Target, uracil phosphoribosyltransferase from Alphaproteobacteria: MLTLIKSPFIDYKLTILRNKKTRNSLFRQTMNEISYLIAGEVLKFYKYNKITIETPITKTRGTNLSEKIIIVPILRAGLGLIEGFVKFLPNVEKGHIGLYRNEQTYQPVEYLCKLPKVGNKHIIVLDPMLATGNSSSAAIDLVKKNGVKISNIKLVSLLASPEGLKNLRKKQRGLHVFTCSIDKKLNKNKFIVPGLGDAGDRYMGT

Starting minibinder, 75 residues: MKLSELFEKIKELAEELGEEVIFEPFTTESGFNFISIRLVGRIYVYDLDDEDDEELYPYYELDFKIIKEFAEQYR

Co-folded model of the target and the binder:
Amino acid sequence: MLTLIKSPFIDYKLTILRNKKTRNSLFRQTMNEISYLIAGEVLKFYKYNKITIETPITKTRGTNLSEKIIIVPILRAGLGLIEGFVKFLPNVEKGHIGLYRNEQTYQPVEYLCKLPKVGNKHIIVLDPMLATGNSSSAAIDLVKKNGVKISNIKLVSLLASPEGLKNLRKKQRGLHVFTCSIDKKLNKNKFIVPGLGDAGDRYMGT
Amino acid sequence: MKLSELFEKIKELAEELGEEVIFEPFTTESGFNFISIRLVGRIYVYDLDDEDDEELYPYYELDFKIIKEFAEQYR
């Protein structure tokens, strides 16, 4: 399933991120801000239980999140999307996946995979740039190797190429994907067009 | 179910709930043909070129269950 996170306010924040004149501090701040909006939309796709609570005045009905979530950024760029989830879920567990591209094969190579105990927990993989889909697919494979069903995995991106979405849909059937934009294409250098450049470098100031 | 059958079920669901549904096709510069489906404040996107991919048919049934659950919960 592909869910599009779109509104005039999301588009406003995306415009700041896309603008080449946006310096590192404003880029980082805006990425963190949009991560709150993204988290608000993604968290709608979980189960909530009815509960009874007591206000200072009276008992009333409430709701509670019934599913346990682990957030897993793909380093480095995925770090830009964690803030919304941590802010809304202050006790959320975190993992980290580090991948680099082999310059000869163009395939992702794991250099880090740190996950808490997964059990029956849900995983949110964070990767702002769904370009070829190869890094995202490799990260999903690592999560699945740790015993997580595809139905318990969501992938959250900021921008996606049509090519990357097609590739990921073939490799990771049944994955629920979120993005704020489906951009026009993937170019010869594997950049999303119009895109925003290198999200990792722009977020980190490298 | 086929992708076209998923679309008919979403239309039927929207009518049953008395909710607006909006189908908006779009094509990317690289030639991908998508359709966006807005229902109850959520946007779902499908590749129209997947109509004949029978490996996706069970997943469209699961997708409809998810779409229905969240559309009914919003009411």
């Amino acid at each position: 399933m592909l869910t599009l996170i779109k509104s005039p306010f999301i588009d406003y924040k995306l415009t700041i991120l896309r603008n080449k004149k946006t310096r590192n501090s404003l880029f980082r701040q805006t990425m963190n801000e949009i991560s709150y909006l993204i988290a608000g939309e993604v968290l709608k796709f979980y189960k909530y239980n009815k509960i009874t609570i007591e206000t200072p005045i009276t008992k009333t009905r409430g709701t509670n999140l019934s599913e346990k979530i682990i957030i897993v950024p793909i380093l480095r760029a995925g770090l830009g999307l964690i803030e919304g989830f941590v802010k809304f879920l202050p006790n959320v567990e975190k993992g980290h996946i580090g991948l680099y591209r082999n310059e000869q094969t163009y395939q992702p190579v794991e250099y880090l995979c740190k996950l808490p105990k997964v059990g029956n927990k849900h995983i949110i993989v964070l990767d702002p740039m769904l370009a070829t889909g190869n890094s995202s697919s490799a990260a999903i494979d690592l999560v699945k190797k740790n015993g997580v069903k595809i139905s318990n995995i969501k992938l959250v991106s900021l921008l996606a190429s049509p090519e990357g979405l097609k590739n990921l849909r073939k490799k990771q059937r049944g994955l629920h994907v979120f993005t704020c934009s489906i951009d026009k294409k993937l170019n010869k250098n594997k950049f999303i067009v119009p895109g925003l450049g290198d999200a990792g470098d722009r977020y980190m100031g490298t | 179910m086929k992708l076209s059958e998923l679309f008919e079920k979403i239309k039927e669901l929207a009518e049953e709930l008395g909710e607006e549904v909006i189908f908006e096709p779009f094509t990317t510069e690289s030639g991908f043909n998508f359709i966006s489906i807005r229902l109850v404040g959520r946007i779902y996107v499908y590749d129209l070129d997947d109509e004949d991919d029978e490996e996706l048919y069970p997943y469209y049934e699961l997708d409809f269950k998810i779409i229905k659950e969240f559309a009914e919960q919003y009411r």

The site centres on the target's N-terminal strand. In the starting design, the binder's third strand pairs with it, I43 and V45 making backbone hydrogen bonds to target L4 and L2. Around this pairing the target offers nonpolar surface at M1, F45, P162 and I182, and basic side chains at K166, R169, R173 and K185. All structures and binding outcomes here are computer predictions, with nothing measured. Each mutant is compared with the parent sequence, the best design up to that point.

## Mutant 1: position 32

The change is F to D at position 32, on the binder's second strand, where the ring lies against target P162, E163 and K166. The mutant scores far below the parent and is dropped. The model cannot place it reliably on the target. Aspartate probably gives up nonpolar cover over P162 while bringing a negative charge close to E163.

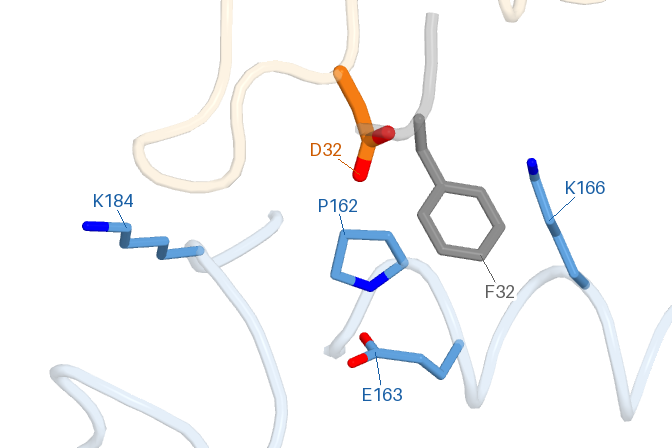
F to D at position 32 beside target P162, E163, K166 and K184, with the old side chain gray, the new one orange and target residues blue. The close-ups each come from a single predicted structure, whose polar contacts are dashed; the description keeps to bonds found in a majority of the models.

## Mutant 2: position 32

The same phenylalanine, touching target P162, E163 and K166, now changes from F to I. Predicted binding is improved, and this becomes the parent sequence. I32 meets the same residues, while binder D49 gains a salt bridge to target K166 and binder I66 reaches target F45, though a few other contacts lapse. Isoleucine is nonpolar and favors strands, so it may cover this patch with a better fit.

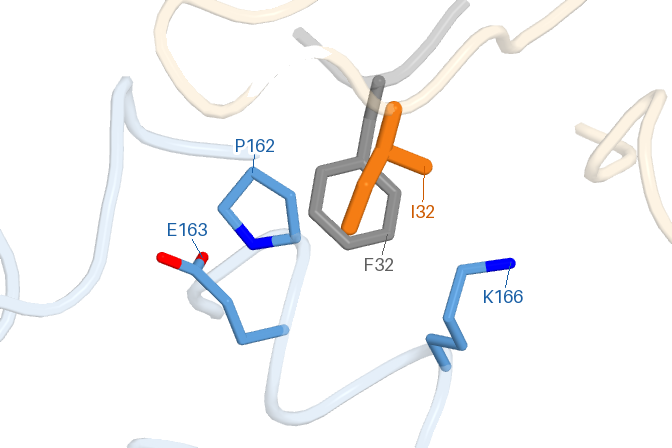
F to I at position 32, with target P162, E163 and K166.

## Mutant 3: position 46

On the binder's third strand, the change is Y to F at position 46, where the tyrosine only grazes target M1. The mutant is predicted to bind more tightly, and the change is kept. F46 settles against M1, and binder L62 and Y74 pick up target S151 and K44. Removing the hydroxyl likely lets the ring sit more comfortably beside the nonpolar methionine.

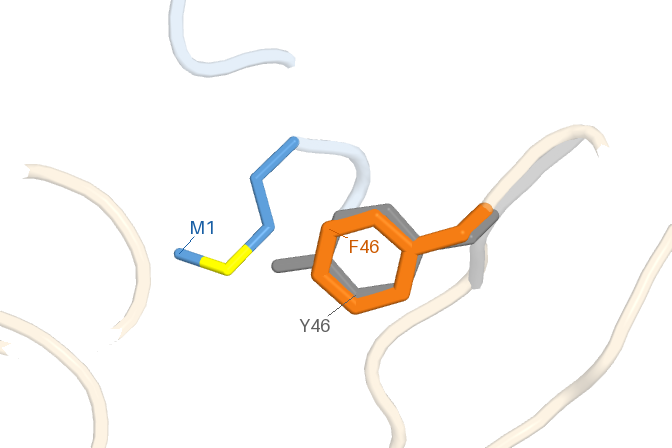
Y to F at position 46, next to target M1.

## Mutant 4: position 56

This mutant has L to F at position 56, in the binder's third helix, where leucine rests on target R169 and R173. Predicted binding is essentially unchanged, so leucine stays. The ring touches the same two arginines, suggesting that either side chain covers them adequately.

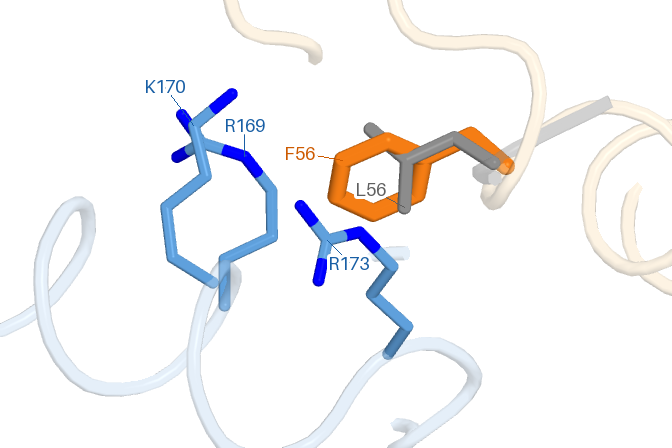
L to F at position 56, with target R169, K170 and R173.

## Mutant 5: position 44

The change is Y to G at position 44, a residue in the binder's pairing strand that contacts target M1 and F45. It is predicted to impair binding severely and is not kept. No dependable bound arrangement emerges. Glycine removes the ring's packing and probably loosens the strand between its two hydrogen-bonding residues.

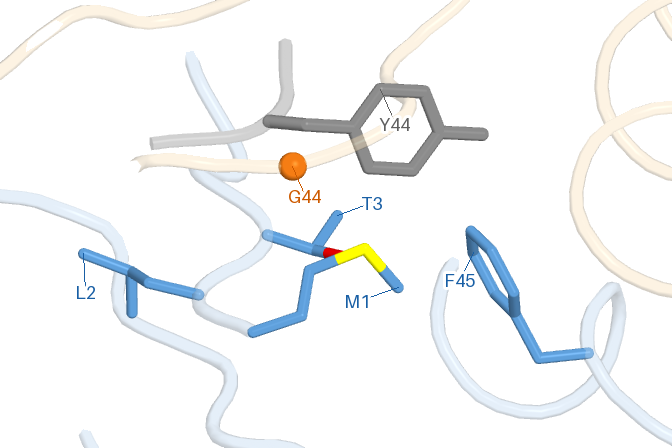
Y to G at position 44, overlaid on the parent's pose with target M1, L2, T3 and F45.

## Mutant 6: positions 28, 53 and 70

Three changes come together: T to I at position 28, D to N at 53 and F to S at 70. In the parent, first-strand T28 touches target P162, loop residue D53 pairs with R173, and helical F70 lies on K44 and F45. The mutant scores far below the parent, which stands. Its placement is uncertain. Losing a charge pair and an aromatic contact could each matter, but the effects cannot be separated.

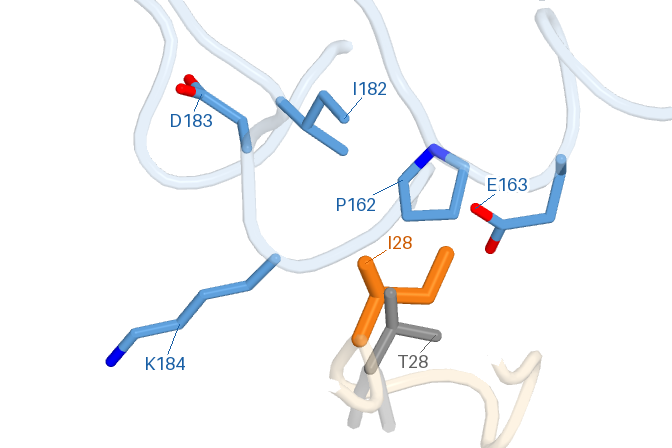
T to I at position 28, overlaid on the parent's pose with target P162, E163, I182, D183 and K184.

## Mutant 7: positions 35, 42 and 60

The changes are I to V at position 35, R to Q at 42 and Y to F at 60. Binder I35 and Y60 have no lasting target contact. R42, in the pairing strand, touches target F45 and forms a salt bridge with E41, but also sits near the positive K44. Predicted binding is improved, and all three changes enter the parent sequence.

Q42 keeps the F45 contact, F60 brushes target R169, and V35 stays clear of the target. Binder E29 gains a salt bridge to target K184. Relief of repulsion from K44 is a plausible contributor, although no change is tested alone.

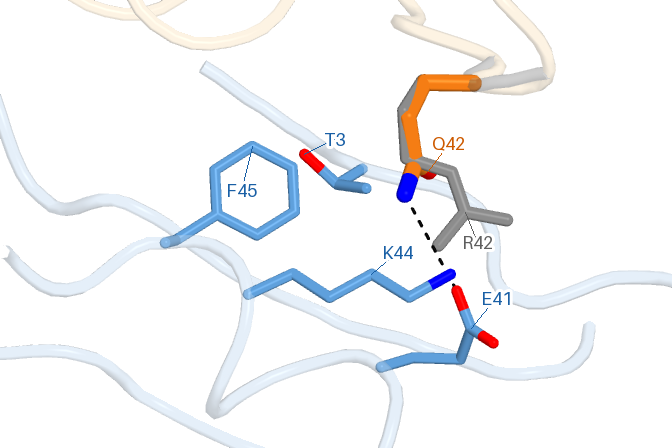
R to Q at position 42, with target T3, E41, K44 and F45.

## Mutant 8: positions 42, 60 and 62

This mutant combines Q to L at position 42, F to A at 60 and L to E at 62. The old residues contact target F45, R169 (faintly) and S151, respectively. It is predicted to bind much more weakly and is set aside.

The binder shifts on the target. L42 touches target T3 and F45, A60 makes no steady contact, and E62 reaches R173 and G174, forming a salt bridge with the arginine. Some packing is gained elsewhere, but binder T28, E29 and I32 lose contacts with target P162, K185 and K166. Replacing two large nonpolar residues may disturb the third helix, though the cause is not isolated.

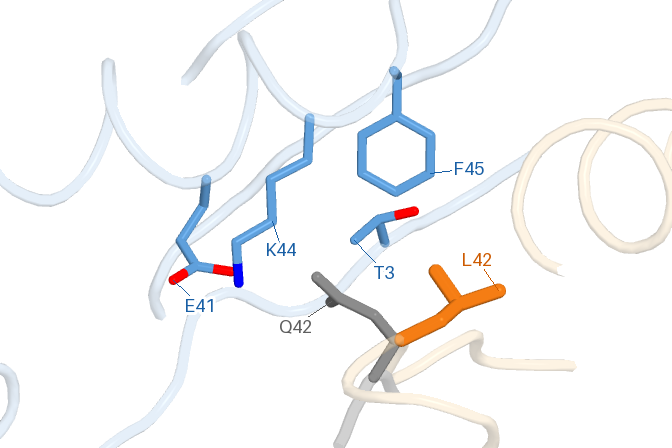
Q to L at position 42, with target T3, E41, K44 and F45.

## Mutant 9: positions 47, 49 and 59

Here the changes are D to K at position 47, D to Q at 49 and Y to R at 59. Both binder aspartates form salt bridges with target K166, and Y59 lies on R173 and G174. Predicted binding is sharply reduced, and none is retained. The model finds no convincing complex. Together the changes remove two acids and add two bases opposite a positive surface, so repulsion is a likely explanation.

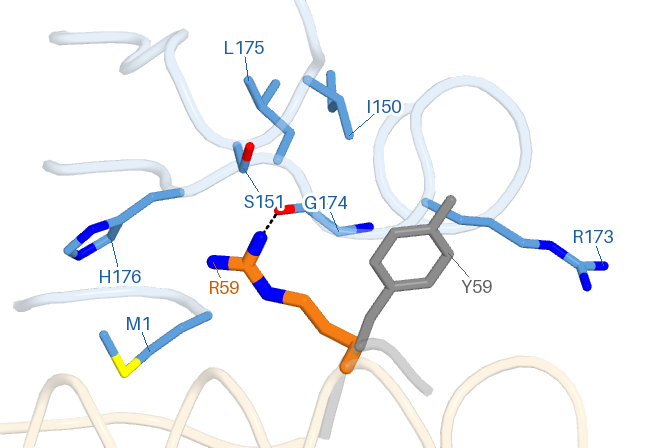
Y to R at position 59, with target M1, I150, S151, R173, G174, L175 and H176.

## Mutant 10: position 44

The change is Y to P at position 44, replacing the ring that contacts target M1 and F45. This scores far below the parent, and tyrosine remains. The binder has no well-defined position on the target. Like glycine, proline lacks the aromatic ring and suits strands poorly, so packing and backbone pairing may both suffer.

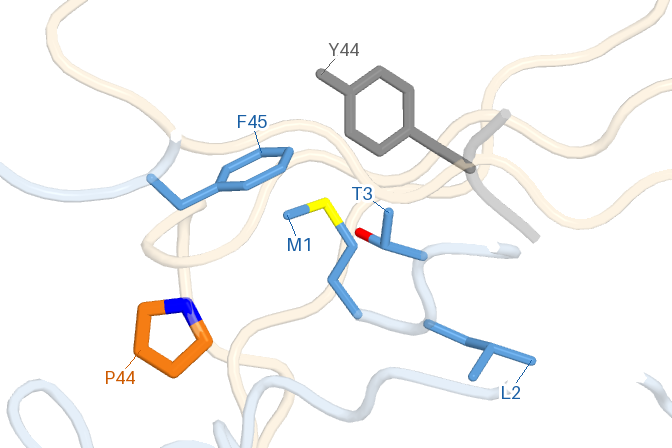
Y to P at position 44, overlaid on the parent's pose with target M1, L2, T3 and F45.

## Mutant 11: position 32

Next is I to R at position 32, where isoleucine covers target P162 and K166. The mutant is predicted to bind more weakly, so isoleucine stays. R32 still touches both, but puts a positive charge beside K166, and binder D47 and D49 lose their salt bridges to that lysine. Its long nonpolar stem may preserve packing that aspartate could not, while its charge upsets the nearby pairs.

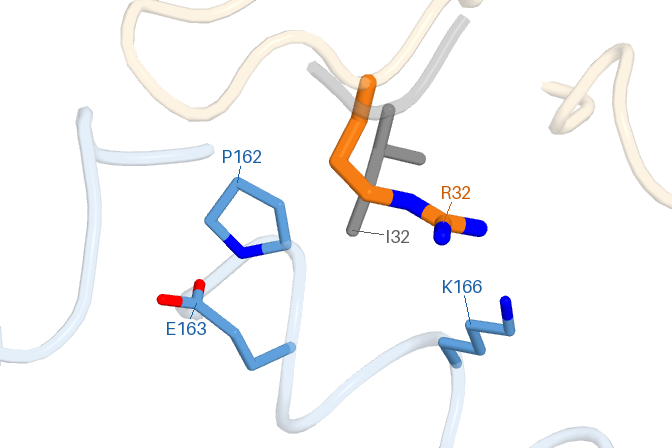
I to R at position 32, with target P162, E163 and K166.

## Mutant 12: positions 46, 60 and 74

The changes are F to M at position 46, F to D at 60 and Y to D at 74. Binder F46 contacts target M1, F60 skims R169, and Y74 rests on K44. The combination is predicted to impair binding greatly and is discarded. No reliable docking results. Three rings disappear at once, possibly harming both the interface and the binder's fold, and no single change can be blamed.

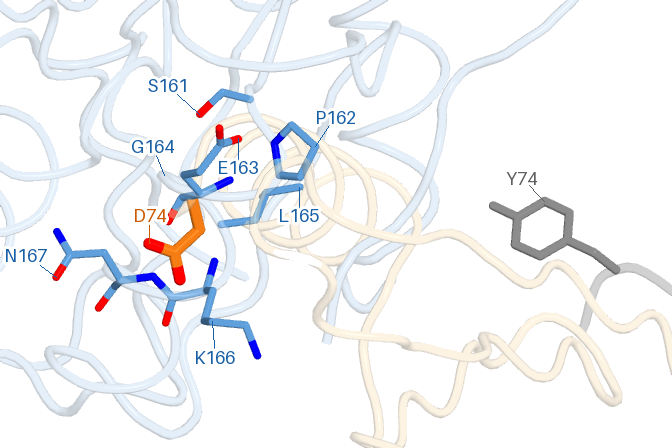
Y to D at position 74, overlaid on the parent's pose with target residues S161 through N167.

## Mutant 13: position 53

This change is D to E at position 53, the binder loop residue that forms a salt bridge with target R173. Predicted binding is reduced, and aspartate is retained. E53 has no steady target contact, and binder D49 also loses its bridge to target K166. With the charge preserved, the extra length and flexibility are the likely problem.

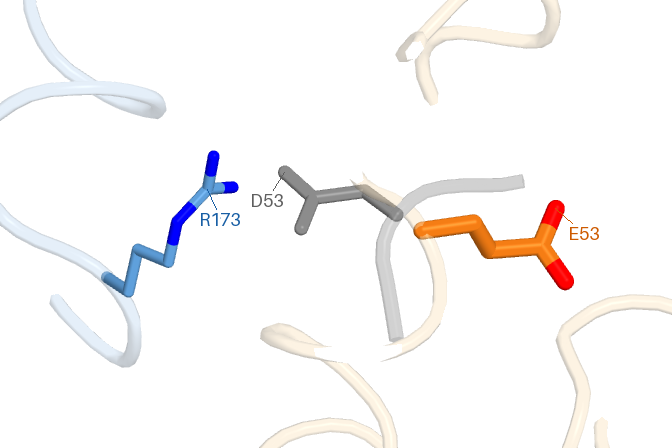
D to E at position 53, with target R173.

## Mutant 14: position 67

In the binder's third helix, the change is I to W at position 67, which contacts target M1. The mutant scores far below the parent and goes no further. W67 holds no target contact, and binder Q42, F46 and Y74 lose theirs with target F45, M1 and K44. Tryptophan is probably too bulky here and displaces its neighbors.

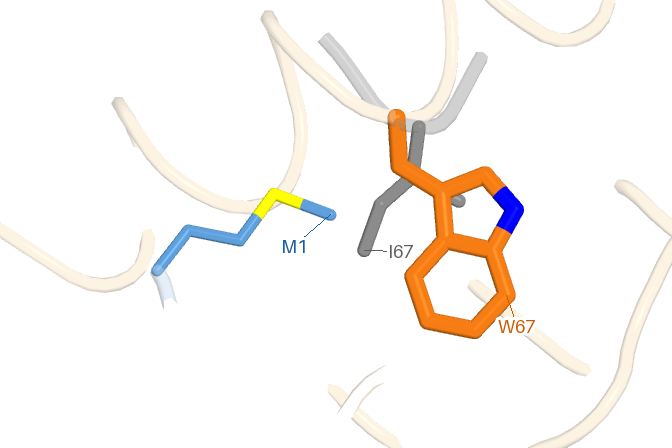
I to W at position 67, with target M1.

## Mutant 15: position 73

The change is Q to R at position 73, late in the binder's third helix, where glutamine just reaches target Y48. Predicted binding is about the same, and the parent stands. R73 hydrogen-bonds to the backbone of target Y46, and binder Q42 gains contact with target T3. Such a peripheral hydrogen bond may offer little over one to water.

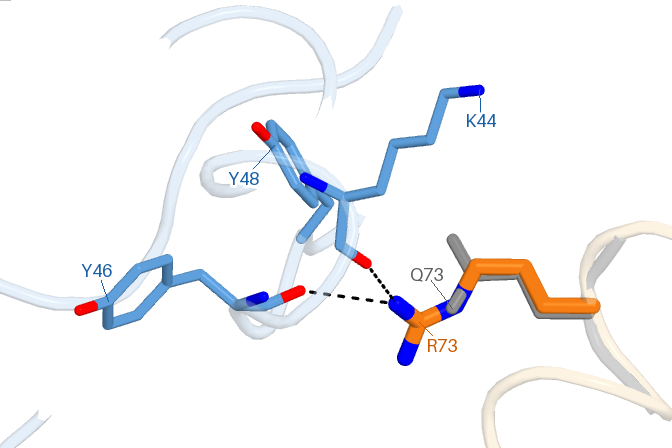
Q to R at position 73, with target K44, Y46 and Y48.

## What the predictions favor

The best design is mutant 7: MKLSELFEKIKELAEELGEEVIFEPFTTESGINFVSIRLVGQIYVFDLDDEDDEELYPYFELDFKIIKEFAEQYR

It carries I32, V35, Q42, F46 and F60. It scores far above the starting design, and its interface is modelled with confidence.

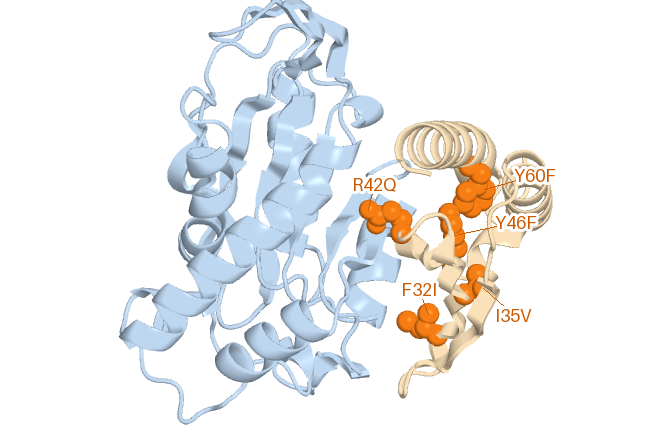
The final complex, with the target pale blue, the binder pale orange and side chains that differ from the start as orange spheres.

The predictions favor an intact binder strand at positions 43 to 45, paired with target L2 and L4, with no glycine or proline at 44. Nonpolar side chains at binder Y44, F46, I66, I67 and F70 gather around target M1 and F45. Phenylalanine is preferred to tyrosine at 46, and tryptophan is disfavored at 67. Over target P162, binder position 32 does best with isoleucine and worse with either charge tried.

Opposite target K166, R169 and R173, the favored design keeps acids at binder positions 47, 49, 50, 53, 55 and 63, with aspartate preferred to glutamate at 53. Binder E29 likewise pairs with target K184 and K185. Positions 56 and 73 tolerate the replacements tried. Neutral glutamine at 42 and a ring at 60 belong to the best design, but are supported only by combined changes. The predictions argue against adding positive charge near target K166 or stripping several large nonpolar residues from the binder's third helix.